Biochemist: What is the target?

Structural biologist: A bacterial protein containing a TonB C-terminal domain. Its site combines a short helix, neighbouring loops and an exposed strand edge. All structures and binding effects here are computed, not measured.

Biochemist: The target sequence is: MTRALLSAVVLASAVALAQGAPSKAPSGGKSAPTKPAPAKRDGPDVERLPFTPDSIRQVVQHHQGRIQECYEDHMAEKDRTVQGKLMTTFTIDPNGLVKDARVVKKSSTLKDPSLHDCVQAVLSSMTFPKPPDGADHPIEYPFNLKAIE

The starting minibinder is: MIYLLRFPRKIRFKVHGDPDTLENVREIFRALAEVYRNPDSSGSSEEKAEVYAAFFSLAAKKGLAIRIGFPEDEDEDDQFYIELYPKSEWEELE

Here is the predicted structure of the unmutated complex.
């Protein structure tokens, strides 16, 4: 009855237990979690804002720089003289989250699909005050985009 | 059928459907216009929130969907549009 046998068995048991837990655990399972969104966005506190058209405009305007970056990344590099309009729609759900964000191609003069995808992603990341009626509310919002010089 | 209503200043309404739909919400339109006309309410988010909540509730009772639109880069600051649709027509407008 030597300590060597006990040590080997204990190590093996510990490894076996570790196999059960870590198959996904360690950092991998959570390591991408929080893209700790810079919650330091110095924007309006949407939880304190009422659900009104004025508040909706205020939230979108806070993100205007992100929309402008989409334009700079996808349009201005190709042709700095290209400017125009994107008509967008998105829906604010009962939790103040965005769904169904899209560019209305027929009402937009900027046609680049990569630009559209970028803008739709930015819109989808926004949060708004919660609708008081617990219903979905579609929004139509135009952006006029041009190179900043 | 589209009915375009304009209130003072910053609110324009489009009401799709028949005239009875318009009459059913006219009272709420007046309340919204008064909130935006009254100088004392210029910063009162609580008054606006209450009026909009009442408006949304009434529209739901009348089977109307609400879309909120914003003007293009015009010279009209703070202006917005409220469009009311029978829900059956809502799906066709998309």
């Amino acid at each position: 009855m030597t300590r060597a046998l006990l040590s080997a068995v204990v190590l093996a048991s510990a490894v076996a237990l570790a196999q059960g837990a870590p198959s996904k655990a360690p950092s991998g399972g959570k390591s991408a979690p929080t893209k700790p969104a810079p919650a330091k966005r110095d924007g309006p506190d949407v939880e304190r804002l009422p659900f009104t058209p004025d508040s909706i405009r205020q939230v979108v305007q806070h993100h205007q720089g992100r929309i402008q970056e989409c334009y700079e990344d996808h349009m201005a590099e190709k042709d700095r003289t290209v400017q125009g309009k994107l008509m967008t729609t998105f829906t604010i759900d009962p939790n103040g989250l965005v769904k169904d964000a899209r560019v209305v191609k027929k009402s937009s003069t900027l046609k680049d699909p990569s630009l559209h995808d970028c803008v739709q992603a930015v819109l989808s990341s926004m949060t708004f005050p919660k609708p008081p009626d617990g219903a979905d509310h579609p929004i139509e919002y135009p952006f006029n985009l041009k190179a900043i010089e | 059928m589209i009915y375009l209503l304009r209130f003072p200043r910053k609110i324009r309404f489009k009401v799709h459907g028949d005239p009875d739909t318009l009459e059913n919400v006219r009272e709420i339109f007046r309340a919204l216009a008064e909130v935006y006309r009254n100088p004392d309410s210029s910063g009162s988010s609580e008054e606006k929130a209450e009026v909009y909540a009442a408006f949304f509730s009434l529209a739901a009772k009348k089977g109307l969907a609400i879309r909120i639109g914003f003007p293009e880069d015009e010279d009209e600051d703070d202006q917005f549009y409220i469009e009311l649709y029978p829900k059956s027509e809502w799906e066709e407008l998309e």

First come binder substitutions F70→M, E72→R and D78→N.

Structural biologist: F70 packs against target P53, I56, R57, I139 and Y141; E72 pairs with target K85; D78 grazes target R57. This mutant is expected to reduce affinity, and has no reliable pose. Losing the ring or reversing the charge could be responsible.

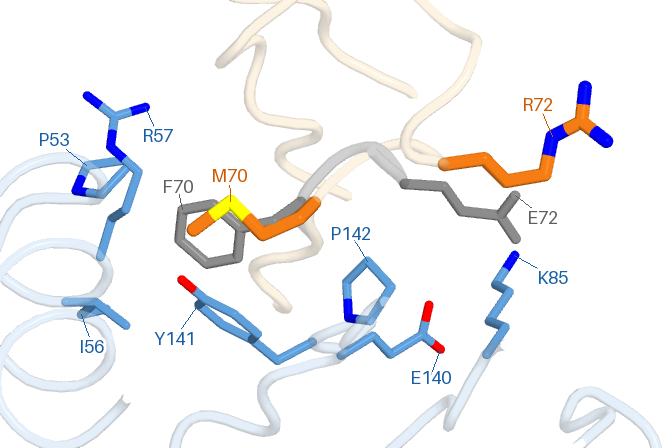
F70→M and E72→R near target I56, K85 and Y141, with old side chains gray, new ones orange and target residues blue. Only one of the repeated predictions is pictured each time, with dashes for its possible hydrogen bonds; the text follows the consensus of the predictions, so the two can differ.

Biochemist: What about A53→M, I66→M and F70→L?

Structural biologist: Binder A53 touches target P132, I66 brushes target H137 and P138, and F70 lies between the target's helix and strand. Affinity is expected to fall sharply. No dependable pose emerges to show why.

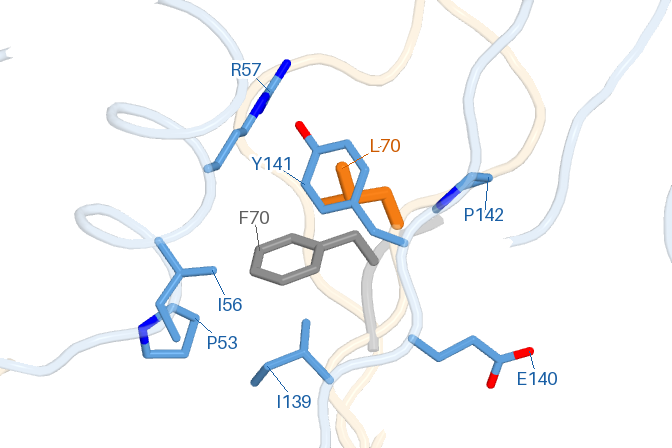
F70→L near target P53, I56 and Y141.

Biochemist: And I68→R, P71→K and Q79→E?

Structural biologist: I68 contacts target P53 and I139, P71 skims target R57 and P142, and Q79 makes a backbone hydrogen bond with R57. A large reduction in affinity is expected. The pose is uncertain, but arginine probably suits that nonpolar patch poorly.

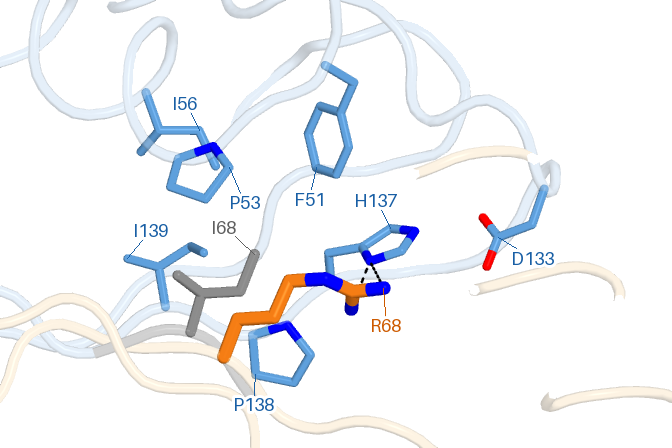
I68→R near target F51, P53 and I139.

Biochemist: F56→Y with I68→F?

Structural biologist: F56 rests on target F51, P132, D133 and H137; I68 pairs its backbone with target P138 and E140. The pair is expected to enhance affinity and becomes the working design. The pose shifts: Y56 hydrogen-bonds to the target's F51 backbone, while F68 additionally reaches target F51 and I56. Either gain may offset binder R67's lost salt bridge with target E140.

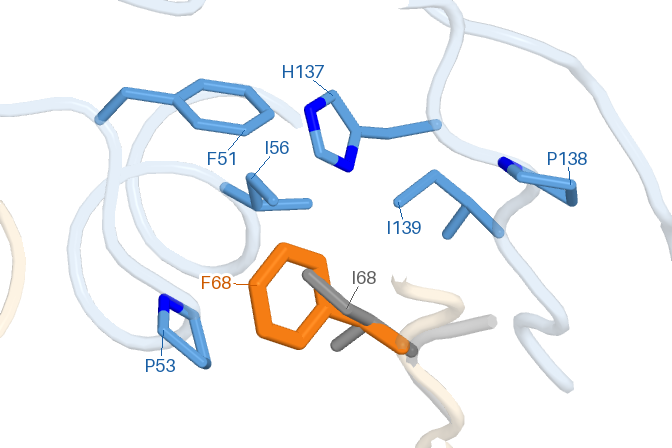
I68→F near target F51, I56 and I139.

Biochemist: Next, F70→N and Y85→I?

Structural biologist: F70 covers target I56 and I139, while binder Y85 hardly meets target P138. This is expected to reduce affinity greatly, with no trustworthy pose. A small polar amide presumably replaces the ring badly.

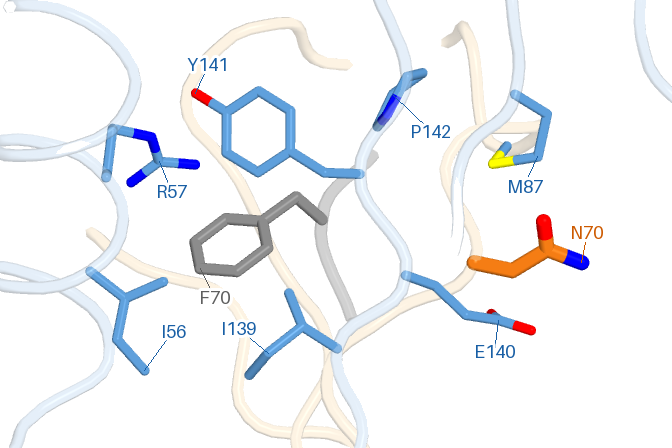
F70→N, superposed near target I56, I139 and Y141.

Biochemist: How about E72→D and D77→P?

Structural biologist: E72 contacts target K85, M87, P142 and N144; D77 makes a backbone hydrogen bond with target R57. Enhanced affinity is expected, so both carry forward. D72 retains the K85 salt bridge, P77 keeps its bond, and binder D78 adds another to R57. Proline may steady this loop, though neither substitution is isolated.

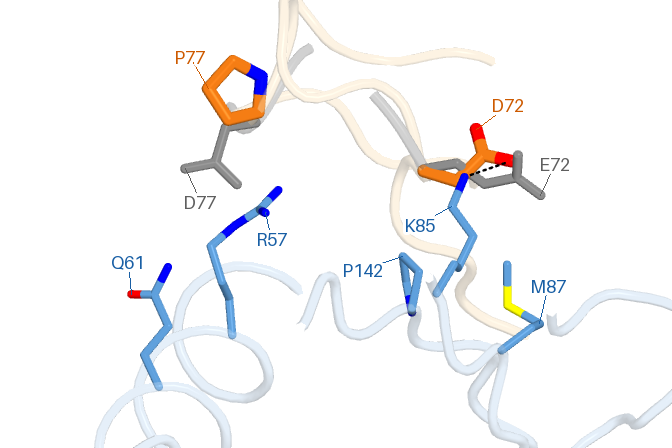
E72→D and D77→P near target R57, K85 and P142.

Biochemist: F68→L and Q79→K?

Structural biologist: F68 spans target F51, P53, I56 and I139; Q79 bonds with target R57. Expected affinity drops steeply. K79 preserves that bond, but L68 misses F51 and I56, and binder Y36 and K48 lose target D54. Leucine may be too small.

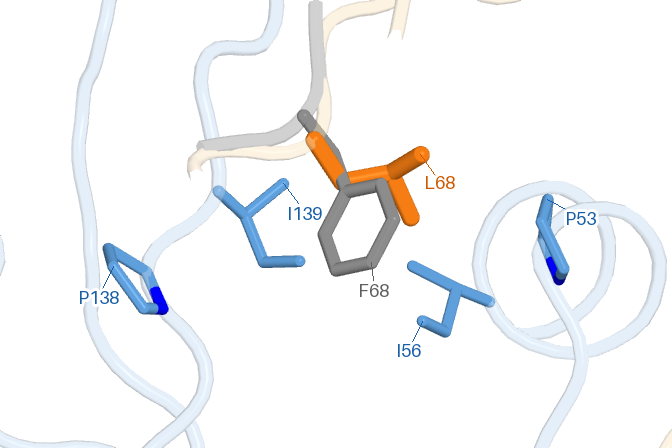
F68→L, superposed near target P53, I56 and I139.

Biochemist: R67→K, E74→P and E94→Q?

Structural biologist: R67 touches target P138 and, in the current model, again forms a salt bridge with target E140; the others make no lasting contact. Together they are expected to enhance affinity, and join the working design. K67 packs against both residues without the bridge, while binder K10 gains one with target D54. The contacts don't reveal which substitution helps.

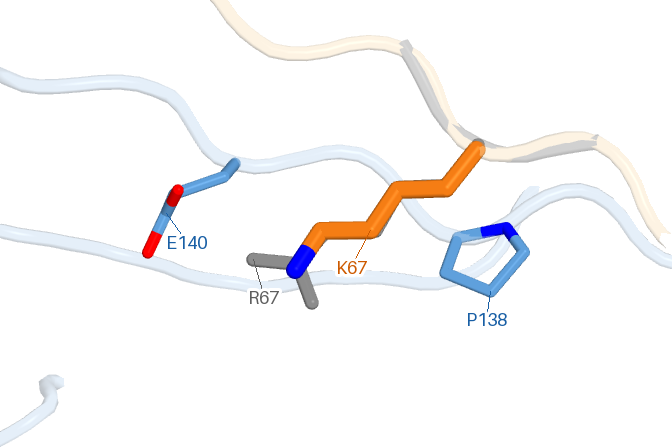
R67→K, superposed near target P138 and E140.

Biochemist: Then Y52→A, Y56→F and F70→M?

Structural biologist: Y52 lies against target T52 and P53, Y56 bonds to target F51, and F70 covers target I56. The mutant is expected to reduce affinity severely, and cannot be placed confidently. Removing two rings and a hydroxyl plausibly strips away too much.

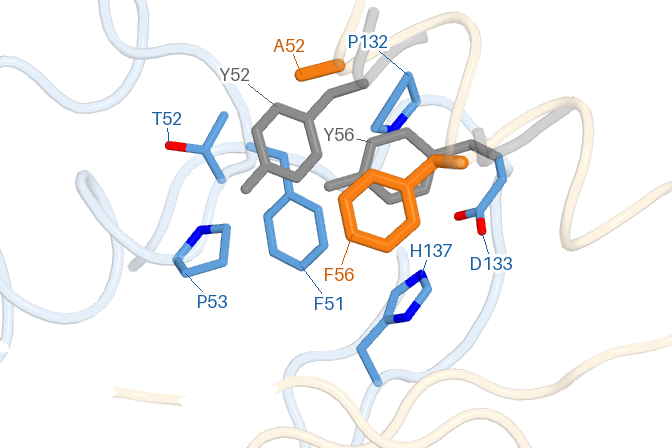
Y52→A and Y56→F, superposed near target F51, T52 and P132.

Biochemist: Y52→F, F70→I and E92→K?

Structural biologist: Y52 and F70 both touch target P53; E92 has no stable partner. Lower affinity is expected. F52 keeps its contacts, but I70 loses target P53, I56 and I139 while gaining P142, and binder K10's bridge disappears. Isoleucine seemingly lacks the ring's reach.

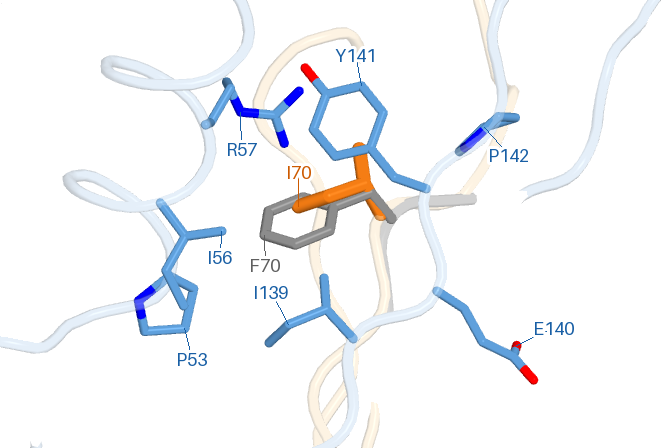
F70→I near target P53, I56 and I139.

Biochemist: I66→V with G69→K?

Structural biologist: I66 packs and hydrogen-bonds with target H137; G69 just reaches target E140. These are expected to reduce affinity. V66 retains both interactions and K69 leans on E140, so the contacts leave this unexplained.

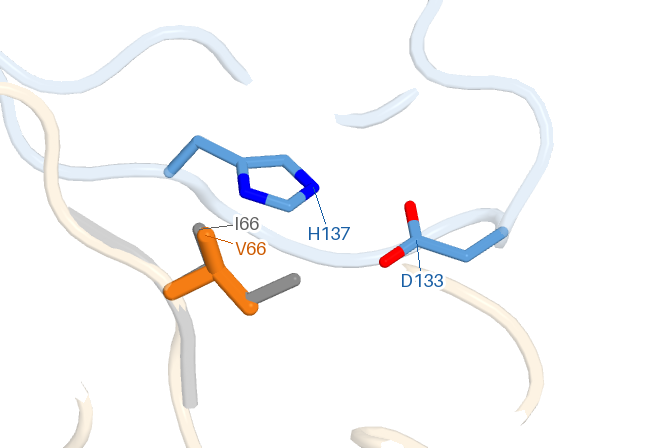
I66→V near target D133 and H137.

Biochemist: And G17→N with F70→I?

Structural biologist: G17 makes no sustained target contact; F70 bridges the target's helix and strand. The expected loss of affinity is large. I70 sheds the same contacts, and K10's bridge goes again. N17 finds no partner, so any added cost is probably indirect.

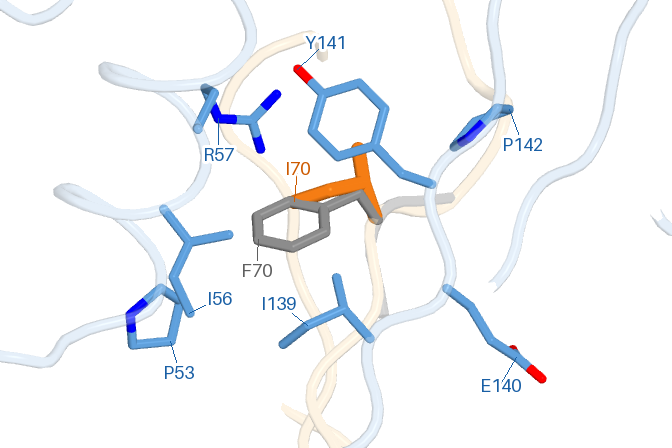
F70→I beside target I56, Y141 and P142.

Biochemist: Y52→F and F68→I?

Structural biologist: Y52 meets target T52 and P53; F68 reaches target F51 and I56. Affinity is expected to decline. F52 packs as before, but I68 loses both those partners and K10's bridge breaks, suggesting again that position 68 benefits from a ring.

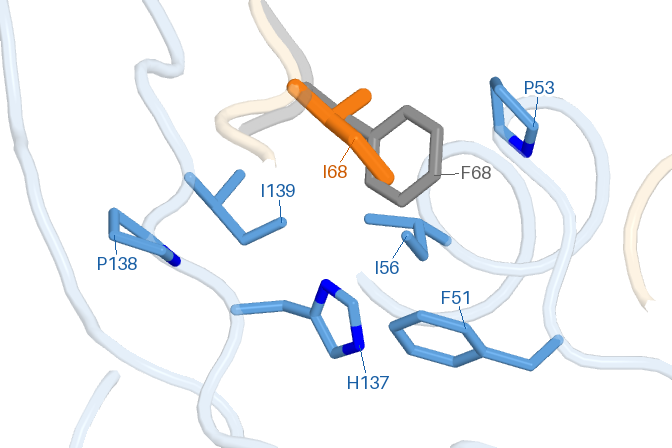
F68→I near target F51, I56 and I139.

Biochemist: What of Y52→F, L64→F and G69→K?

Structural biologist: Y52 sits on target T52 and P53, L64 has no steady partner, and G69 grazes target E140. Reduced affinity is expected here. F52 holds its contacts, F64 makes none and K69 packs against E140, leaving no evident cause.

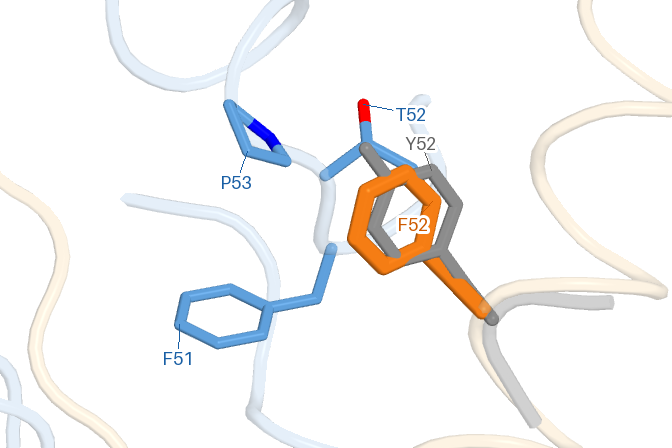
Y52→F near target F51, T52 and P53.

Biochemist: I66→V with F70→I?

Structural biologist: I66 adjoins target H137, and F70 covers target P53, I56 and I139. This combination is expected to reduce affinity. V66 keeps only its backbone bond, I70 again loses those partners, and K10's bridge vanishes. Thinner packing is the likely reason.

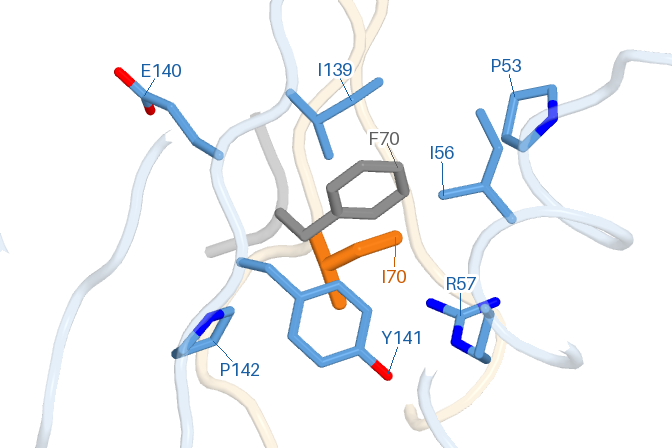
F70→I near target I56, R57 and Y141.

Biochemist: Which design is best overall?

Structural biologist: The working design, carrying F56→Y, R67→K, I68→F, E72→D, E74→P, D77→P and E94→Q. It is expected to enhance affinity greatly over the start, with a confidently predicted interface.

Its sequence is: MIYLLRFPRKIRFKVHGDPDTLENVREIFRALAEVYRNPDSSGSSEEKAEVYAAFYSLAAKKGLAIKFGFPDDPDEPDQFYIELYPKSEWEELQ

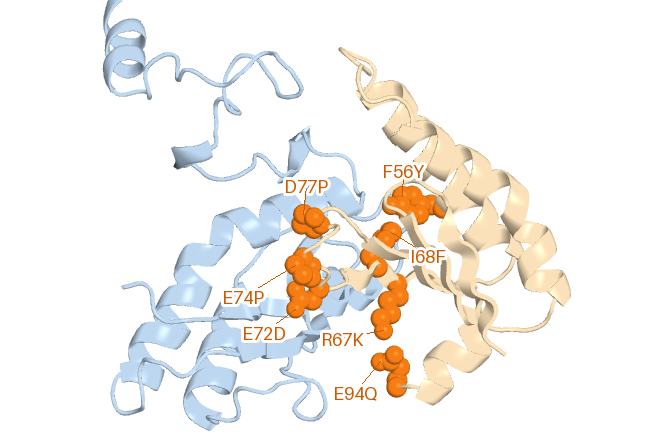
The final complex, with the target pale blue, the binder pale orange and changed side chains as orange spheres.

Biochemist: So what does this target want?

Structural biologist: The predictions favor a binder strand pairing with the backbone of target P138 and E140, with phenylalanines at 68 and 70 covering target P53, I56 and I139. Beside them, they favor binder tyrosines at 52, against target T52 and P53, and at 56, bonding to target F51. At the rim, binder K10, Y36 and K48 engage target D54, D72 meets target P142 and N144, and the loop backbone at 77–79 holds target R57.

Avoid aliphatic or polar replacements at 68 and 70, and be wary of altering Y52, I66 or G69. Those mutants all fare worse in the predictions, though each carries other substitutions too.